A binder for this site on a MarR family transcriptional regulator from Natronoarchaeaceae faced a problem of mixed chemistry. Small hydrophobic residues on the target's helices lay among acidic and basic side chains, with polar loops and short strands nearby, so covering the nonpolar surface risked burying a charge without a partner. The structures and outcomes described here were all computed by a model, and none was measured at the bench.

The target sequence was: MQDDRIALGLDLLRSLEHDELSVADAVDRLETVSTHPAVTREILDTAEKRGIIERKDGIIRPKHSEFVSYESQVVQKDGEFECQRCGAGLSTGHFIKYDAGELGPFGSSCIRKVTGRD

The starting binder, a nanobody, was: EVQLVESGGGVVQPGGSLRLSCAASGSIFNILLFAWYRQAPGKQRELVALIFSRGRTKSADSVKGRFTISRVNAKDTVYLQMNSLRPEDTALYYCYMYDSSGYELRDYWGQGTLVTVSS

Modelled complex:
């Protein structure tokens, strides 16, 4: 059990800006936290139990508005990275600082998709 | 009922190649990923490779550069190309599918196909 993975996944879900998203789209974002289906399922189940999300008819509705502040929570680092969401090569990685830990690296378009900001 | 049917296992010499196939059928809704796992006698089942719905892949370190997972998006079929096989790759190889069905995330396992690598 990766307890820091669960906590990080809950932080991700608290920060989602989507009005709603499908379960498949929620899993897409959670796969940036963990690639293990049992872990992504546990994150969703825990989040629902704690009221972080509502789940109805295959639709996830975030219930928290702890949106990522790009000025204070996103760190850019130069280097050689692979995007945590899509696997593309990056010369600059974007990392999100949550209370539970750091998530990333992402390219500029994937960080927006993960957070629900476009 | 969803069924996963593996094929392509067999006996091969060290350095040889095999291609495993897994066909999914039944009441499939939205495949989130396919994977191959393996279990050698007396050992725990371990992940070999994953392929996500958008085509991103991940492989265990022990098989990187030797095994390639792939799928055809228009078909519910996943493949594992195994090259440069070693005796330690001997195992029962299981197909795994993770599927979204309304509220539920469901996983499915195949029966397994045996790969034996020996001279």
């Amino acid at each position: 059990m990766q307890d820091d993975r669960i906590a990080l996944g809950l932080d991700l879900l608290r920060s989602l800006e989507h009005d709603e998203l499908s379960v498949a789209d929620a899993v897409d974002r959670l796969e940036t936290v963990s690639t293990h289906p049992a872990v992504t399922r546990e994150i969703l189940d825990t989040a629902e139990k704690r009221g972080i999300i509502e789940r109805k008819d295959g639709i996830i509705r975030p219930k928290h508005s702890e949106f990522v502040s790009y000025e204070s929570q996103v760190v850019q680092k130069d280097g050689e990275f692979e995007c945590q969401r899509c696997g593309a090569g990056l010369s600059t990685g974007h990392f999100i600082k949550y209370d539970a830990g750091e998530l990333g690296p992402f390219g500029s378009s994937c960080i927006r998709k993960v957070t629900g900001r476009d | 009922e969803v069924q996963l049917v593996e094929s392509g296992g067999g006996v091969v010499q060290p350095g040889g190649s095999l291609r495993l196939s897994c066909a999914a059928s039944g009441s499939i809704f939205n495949i989130l990923l396919f994977a191959w796992y393996r279990q050698a006698p007396g050992k725990q089942r371990e992940l070999v490779a994953l392929i996500f719905s958008r085509g991103r892949t991940k492989s265990a370190d022990s098989v990187k550069g030797r095994f390639t997972i792939s799928r055809v998006n228009a078909k519910d079929t996943v493949y594992l190309q195994m090259n440069s096989l070693r005796p330690e790759d001997t195992a029962l190889y299981y197909c795994y599918m993770y599927d979204s069905s309304g509220y539920e995330l469901r996983d499915y396992w195949g029966q397994g196909t045996l790969v034996t690598v020996s001279s």

Residues were numbered sequentially along each chain, without an antibody numbering scheme. Each variant carried one edit to the reference, the best design so far. The first reference was the starting nanobody, which the model could not place reliably on the target.

With S100Y in CDR3, the binder was predicted to bind less readily. Neither the small serine nor the bulky tyrosine gave a dependable pose, so no contact could account for the decline.

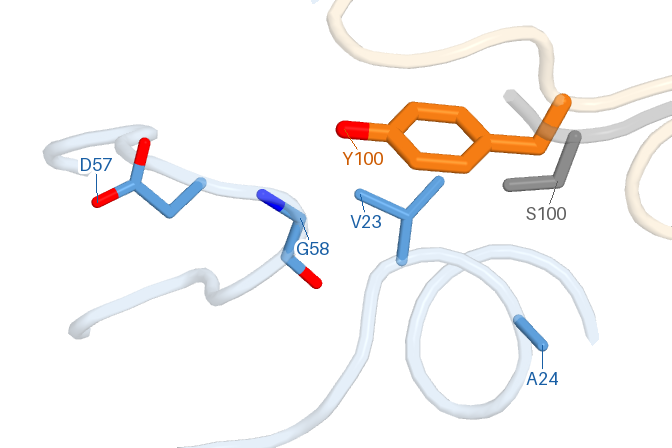
S100Y near target V23, A24, D57 and G58, with the old side chain gray, the new one orange and target residues blue. Each close-up shows one of several predicted models, with close polar atoms joined by dashes; the text counts only contacts that most of the models share.

The model placed L105Q, also in CDR3, below the reference. A polar amide replaced a hydrophobic branch, but the binding mode remained unresolved and offered no explanation.

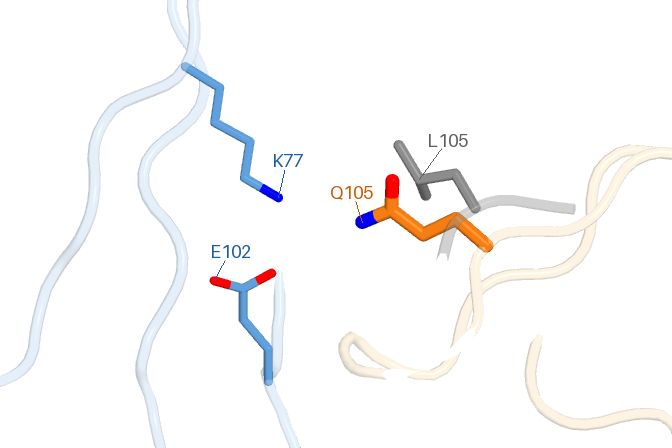
L105Q near target K77 and E102, with the old binder laid onto the new pose.

When L105F was tried, predicted binding dropped, again without a trustworthy pose. Neither a polar nor an aromatic replacement had matched leucine, which stayed.

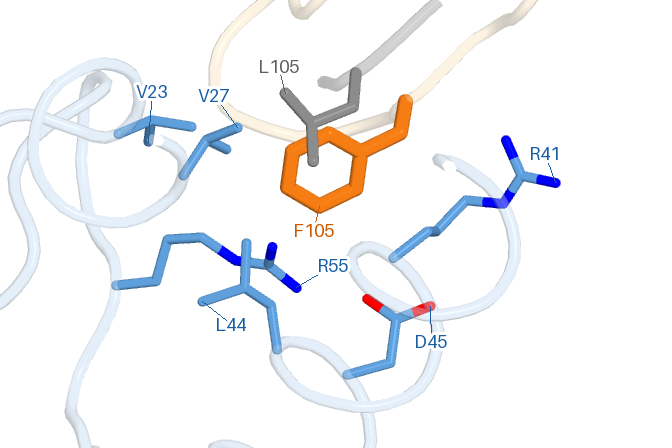
L105F near target V23, V27, R41, L44, D45 and R55.

The Y98F variant, altered in CDR3, was a stronger predicted binder and became the reference. A credible pose now emerged, with the phenyl ring against target P37 and T40. The edit removed only a hydroxyl, which may have been costly to bury beside the nonpolar proline.

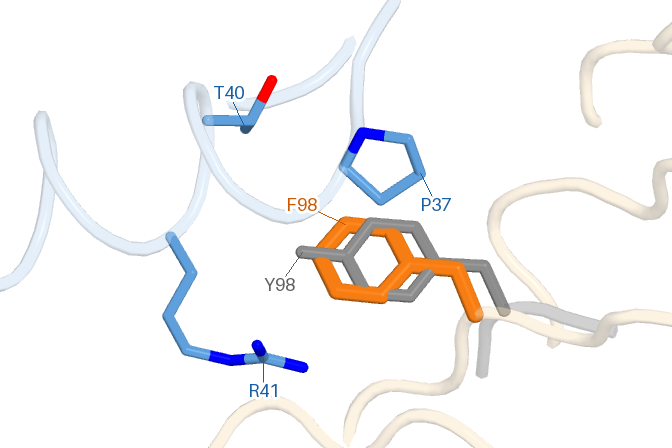
Y98F near target P37, T40 and R41.

With F98R, the binder was expected to bind far less readily. The ring's contacts with target P37 and T40 gave way to an uncertain pose, suggesting that a flexible, charged side chain was a poor cover for this patch.

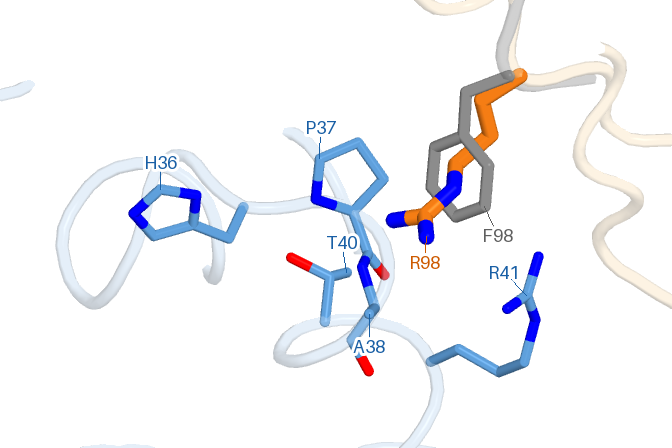
F98R laid onto the earlier design's pose, near target H36, P37, A38, T40 and R41.

F98V was also computed to fall far below the reference, and it too lost the defined pose. Valine was hydrophobic but probably too short to reach target P37 and T40 as the ring had.

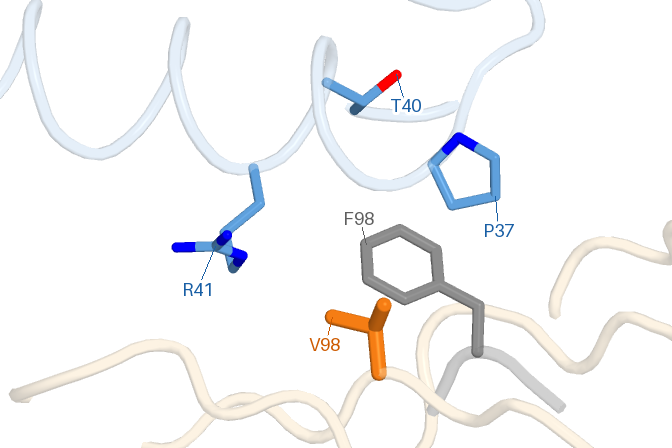
F98V near target P37, T40 and R41.

On trying L33M in CDR1, modelled binding rose, and this variant became the reference. Both leucine and methionine lay against target P37, so the contacts alone did not explain the gain. The longer, unbranched side chain may have fitted the proline more closely.

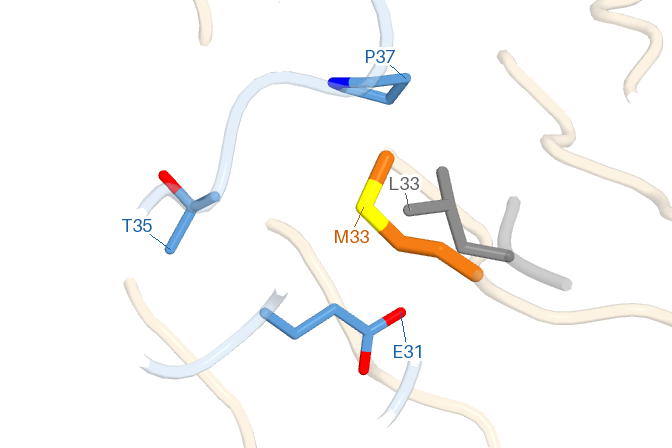
L33M near target E31, T35 and P37.

The S100T variant was about equal to the reference in predicted binding and was not kept. Serine had grazed target A24, and threonine grazed both V23 and A24. The added methyl group seemed to be tolerated at the margin of the interface without contributing much.

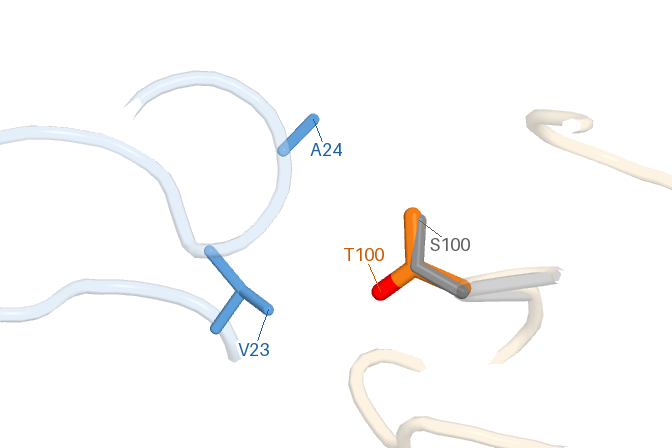
S100T near target V23 and A24.

With F52Y in CDR2, the binder was predicted to bind much less readily. Phenylalanine had rested on target E31 and T35, whereas tyrosine retained only E31. The extra hydroxyl perhaps found no room or partner and shifted the ring off the threonine.

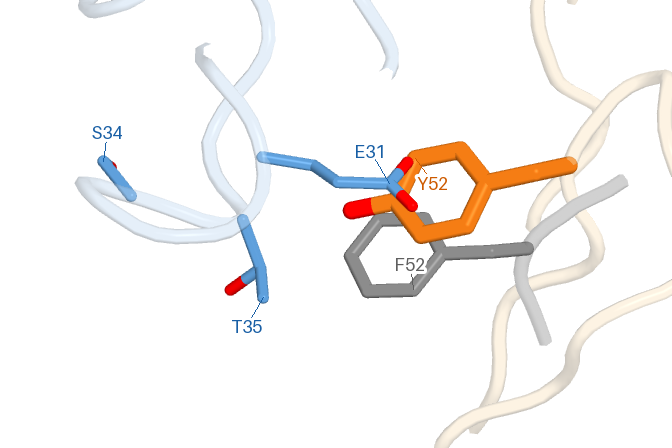
F52Y near target E31, S34 and T35.

The model placed R54P, in CDR2, roughly level with the reference, and it was not adopted. Arginine had formed a salt bridge with target D28 and leaned on target R85, at the price of lying near the positive charges of target R29 and R85. Proline gave up both bridge and repulsion and sat against target R85 and C86. Elsewhere, binder R56 gained hydrogen bonds to the backbone of target E31 and C86, and binder S100 settled onto target A24. These gains and losses plausibly cancelled.

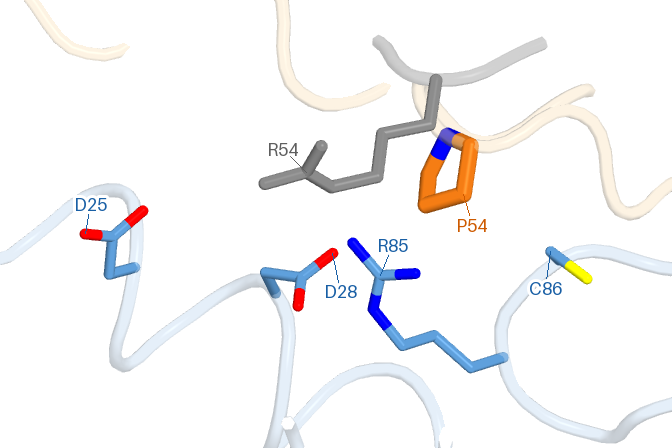
R54P near target D25, D28, R85 and C86.

When Y96N was tried at the base of CDR3, predicted binding dropped steeply. Tyrosine had been another of the side chains on target P37, and with asparagine the model no longer settled on a pose. The small amide presumably could not replace the ring's broad surface.

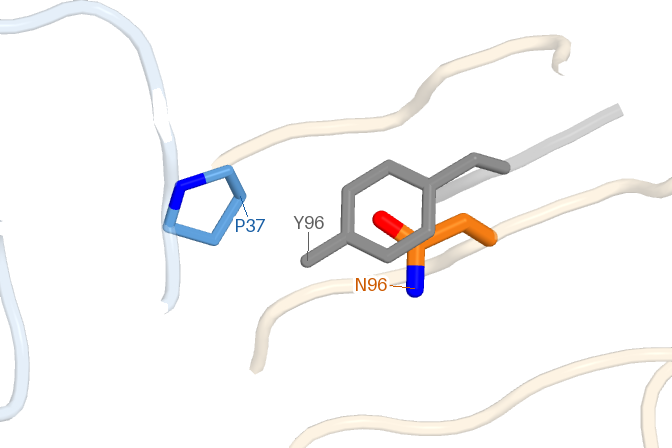
Y96N near target P37.

The F52R variant was a far weaker predicted binder than the reference. Arginine stayed against target E31, adding a salt bridge to it and a hydrogen bond to the backbone of target R85. However, contact with target T35 disappeared, and binder R54 no longer rested on target D28. As with tyrosine, the decline accompanied the loss of T35, implying that the phenyl ring's fit mattered more than new polar bonds.

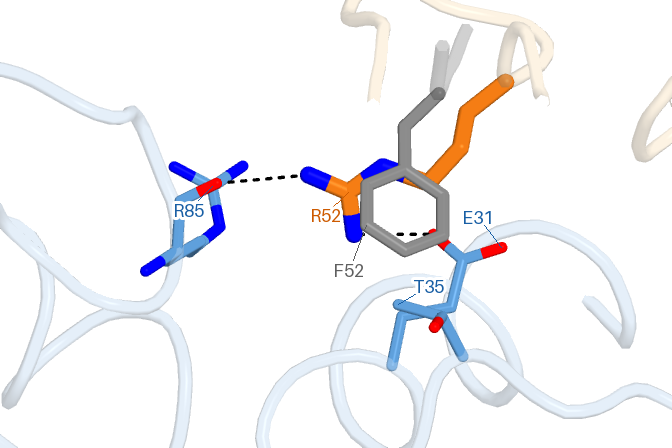
F52R near target E31, T35 and R85.

With R54N, the binder was expected to bind less readily. A hydrogen bond to target D28 replaced the salt bridge, the contact with target R85 was lost, and binder Y103 drew away from target D57. Asparagine shed the repulsion, as proline had, but apparently lacked the compensating contacts with the target loop around R85.

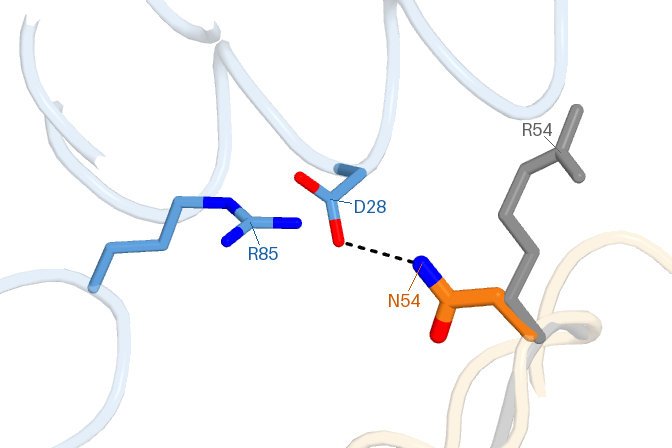
R54N near target D28 and R85, with the old binder laid onto the new pose.

F98L was computed to lie far below the reference. Leucine only brushed target P37, which the ring had covered, while binder R56 lost its contact with target C86 and binder Y103 with target D57. Together with the valine result, this suggested that position 98 needed a flat ring as well as hydrophobicity.

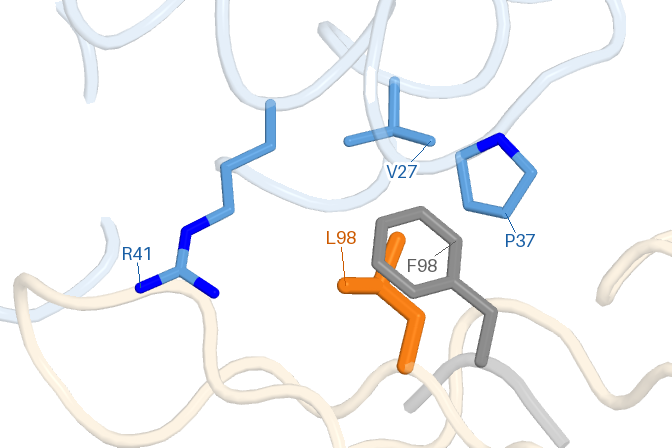
F98L near target V27, P37 and R41.

On trying Y103D in CDR3, modelled binding rose, and the edit was carried into the reference. Tyrosine had lain against target D57 and G58. Aspartate instead formed hydrogen bonds with their backbone and nestled against target R55 and K56. A compact carboxylate probably suited the backbone amides of this turn, and the basic neighbours may have helped, although no salt bridge appeared.

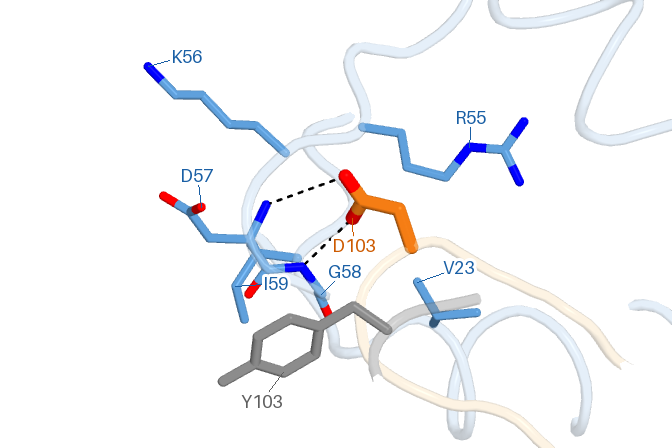
Y103D near target V23, R55, K56, D57, G58 and I59.

The M33A variant was a much weaker predicted binder. Methionine had reached target P37, but alanine made no lasting contact with the target. Binder L50 came to touch P37 and binder D103 gained a hydrogen bond to the backbone of target K56, yet neither seemed to make up for the missing bulk.

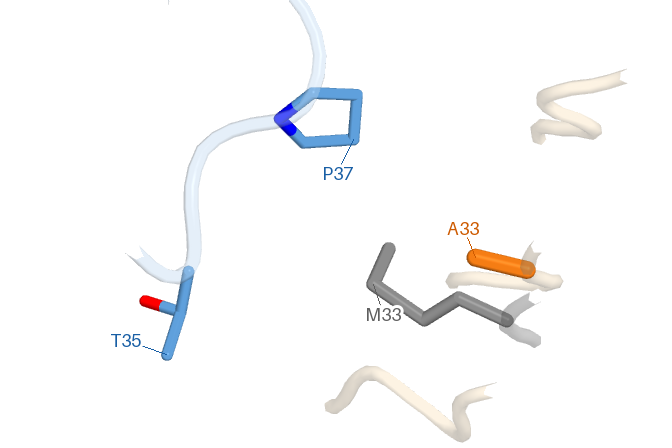
M33A near target T35 and P37.

With D103W, the binder was predicted to bind far less readily. Tryptophan rested on target D57 alone, forfeiting aspartate's hydrogen bonds and its contacts with target R55 and K56. Binder G102 gained a backbone hydrogen bond with target G58, but the backbone of binder L105 lost one to target R41. Like tyrosine, the large ring appeared less suited to this turn than a small hydrogen-bond acceptor.

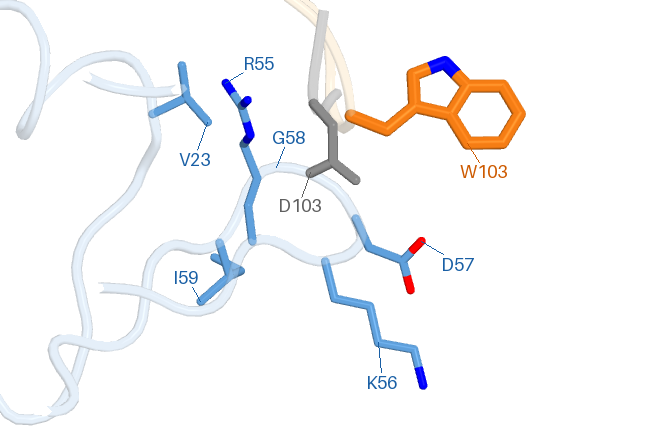
D103W near target V23, R55, K56, D57, G58 and I59.

The model placed S100I below the reference. Serine had skimmed target V23 and A24, whereas isoleucine pressed on V23, and binder D103 gained contact with target D57. The added contacts did not explain the decline, although the results with tyrosine, threonine and isoleucine together pointed to a preference for small residues here.

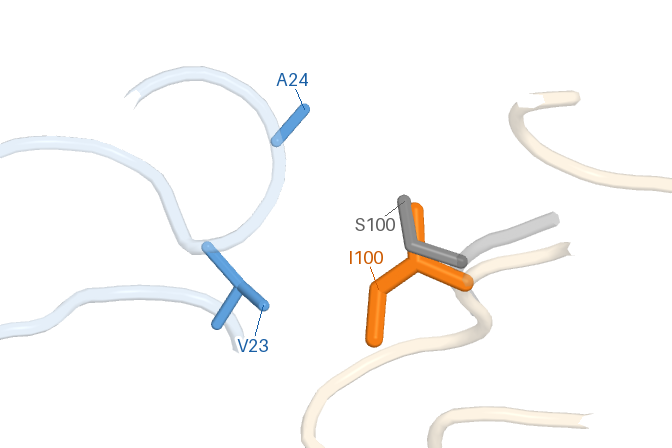
S100I near target V23 and A24.

When R106Y was tried in CDR3, predicted binding held about steady, and the reference was retained. Both side chains made only glancing contact with target R41, so the position probably mattered little to the interface.

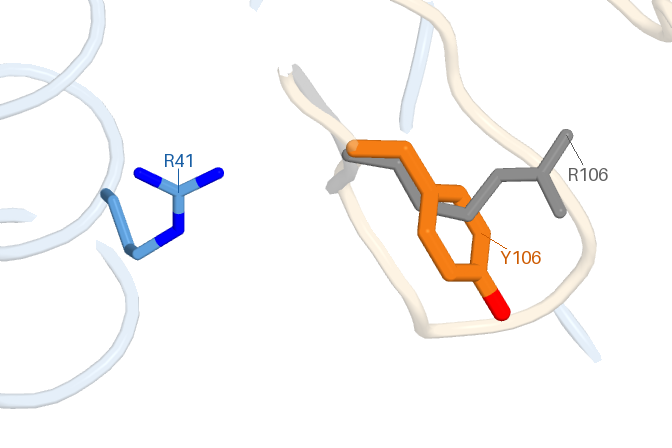
R106Y near target R41.

The best design overall combined Y98F, L33M and Y103D. It was predicted to bind far better than the starting nanobody, with a confidently modelled interface.

Its sequence was: EVQLVESGGGVVQPGGSLRLSCAASGSIFNILMFAWYRQAPGKQRELVALIFSRGRTKSADSVKGRFTISRVNAKDTVYLQMNSLRPEDTALYYCYMFDSSGDELRDYWGQGTLVTVSS

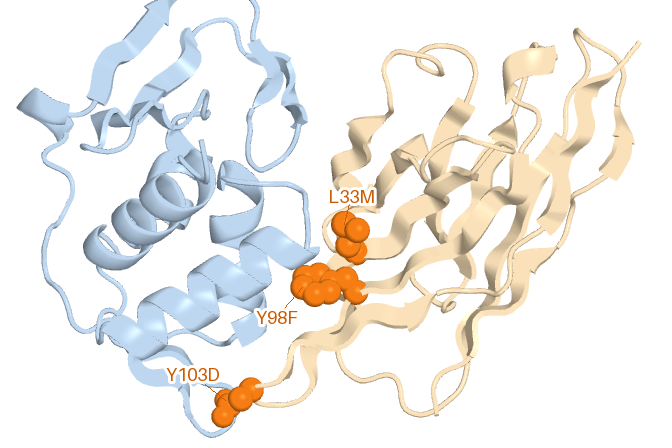
The final complex, with the target pale blue, the binder pale orange and side chains that differ from the start shown as orange spheres.

Above all, the predictions favored close, largely nonpolar coverage of target P37 by binder M33, Y96 and F98. This called for a long hydrophobic side chain at 33, a ring at 96 and a phenyl ring without a hydroxyl at 98. They also favored phenylalanine at binder position 52, spanning target E31 and T35, and a small carboxylate at 103, bonded to the backbone of target D57 and G58. At binder position 54, arginine and proline, which both touched target R85, did about equally well.

Leucine was preferred at binder position 105, where it finally lay against target V27 and R41, although its alternatives were tried only before a pose emerged. Other binder contacts went untested: L32 with target A24 and V27, R56 with target Q84 and C86, K58 with target T35, and the salt bridge from D107 to target R41. The predictions disfavored shortening the side chains around target P37, placing a hydroxyl or positive charge at binder positions 52 or 98, and putting bulky residues at 100 or 103.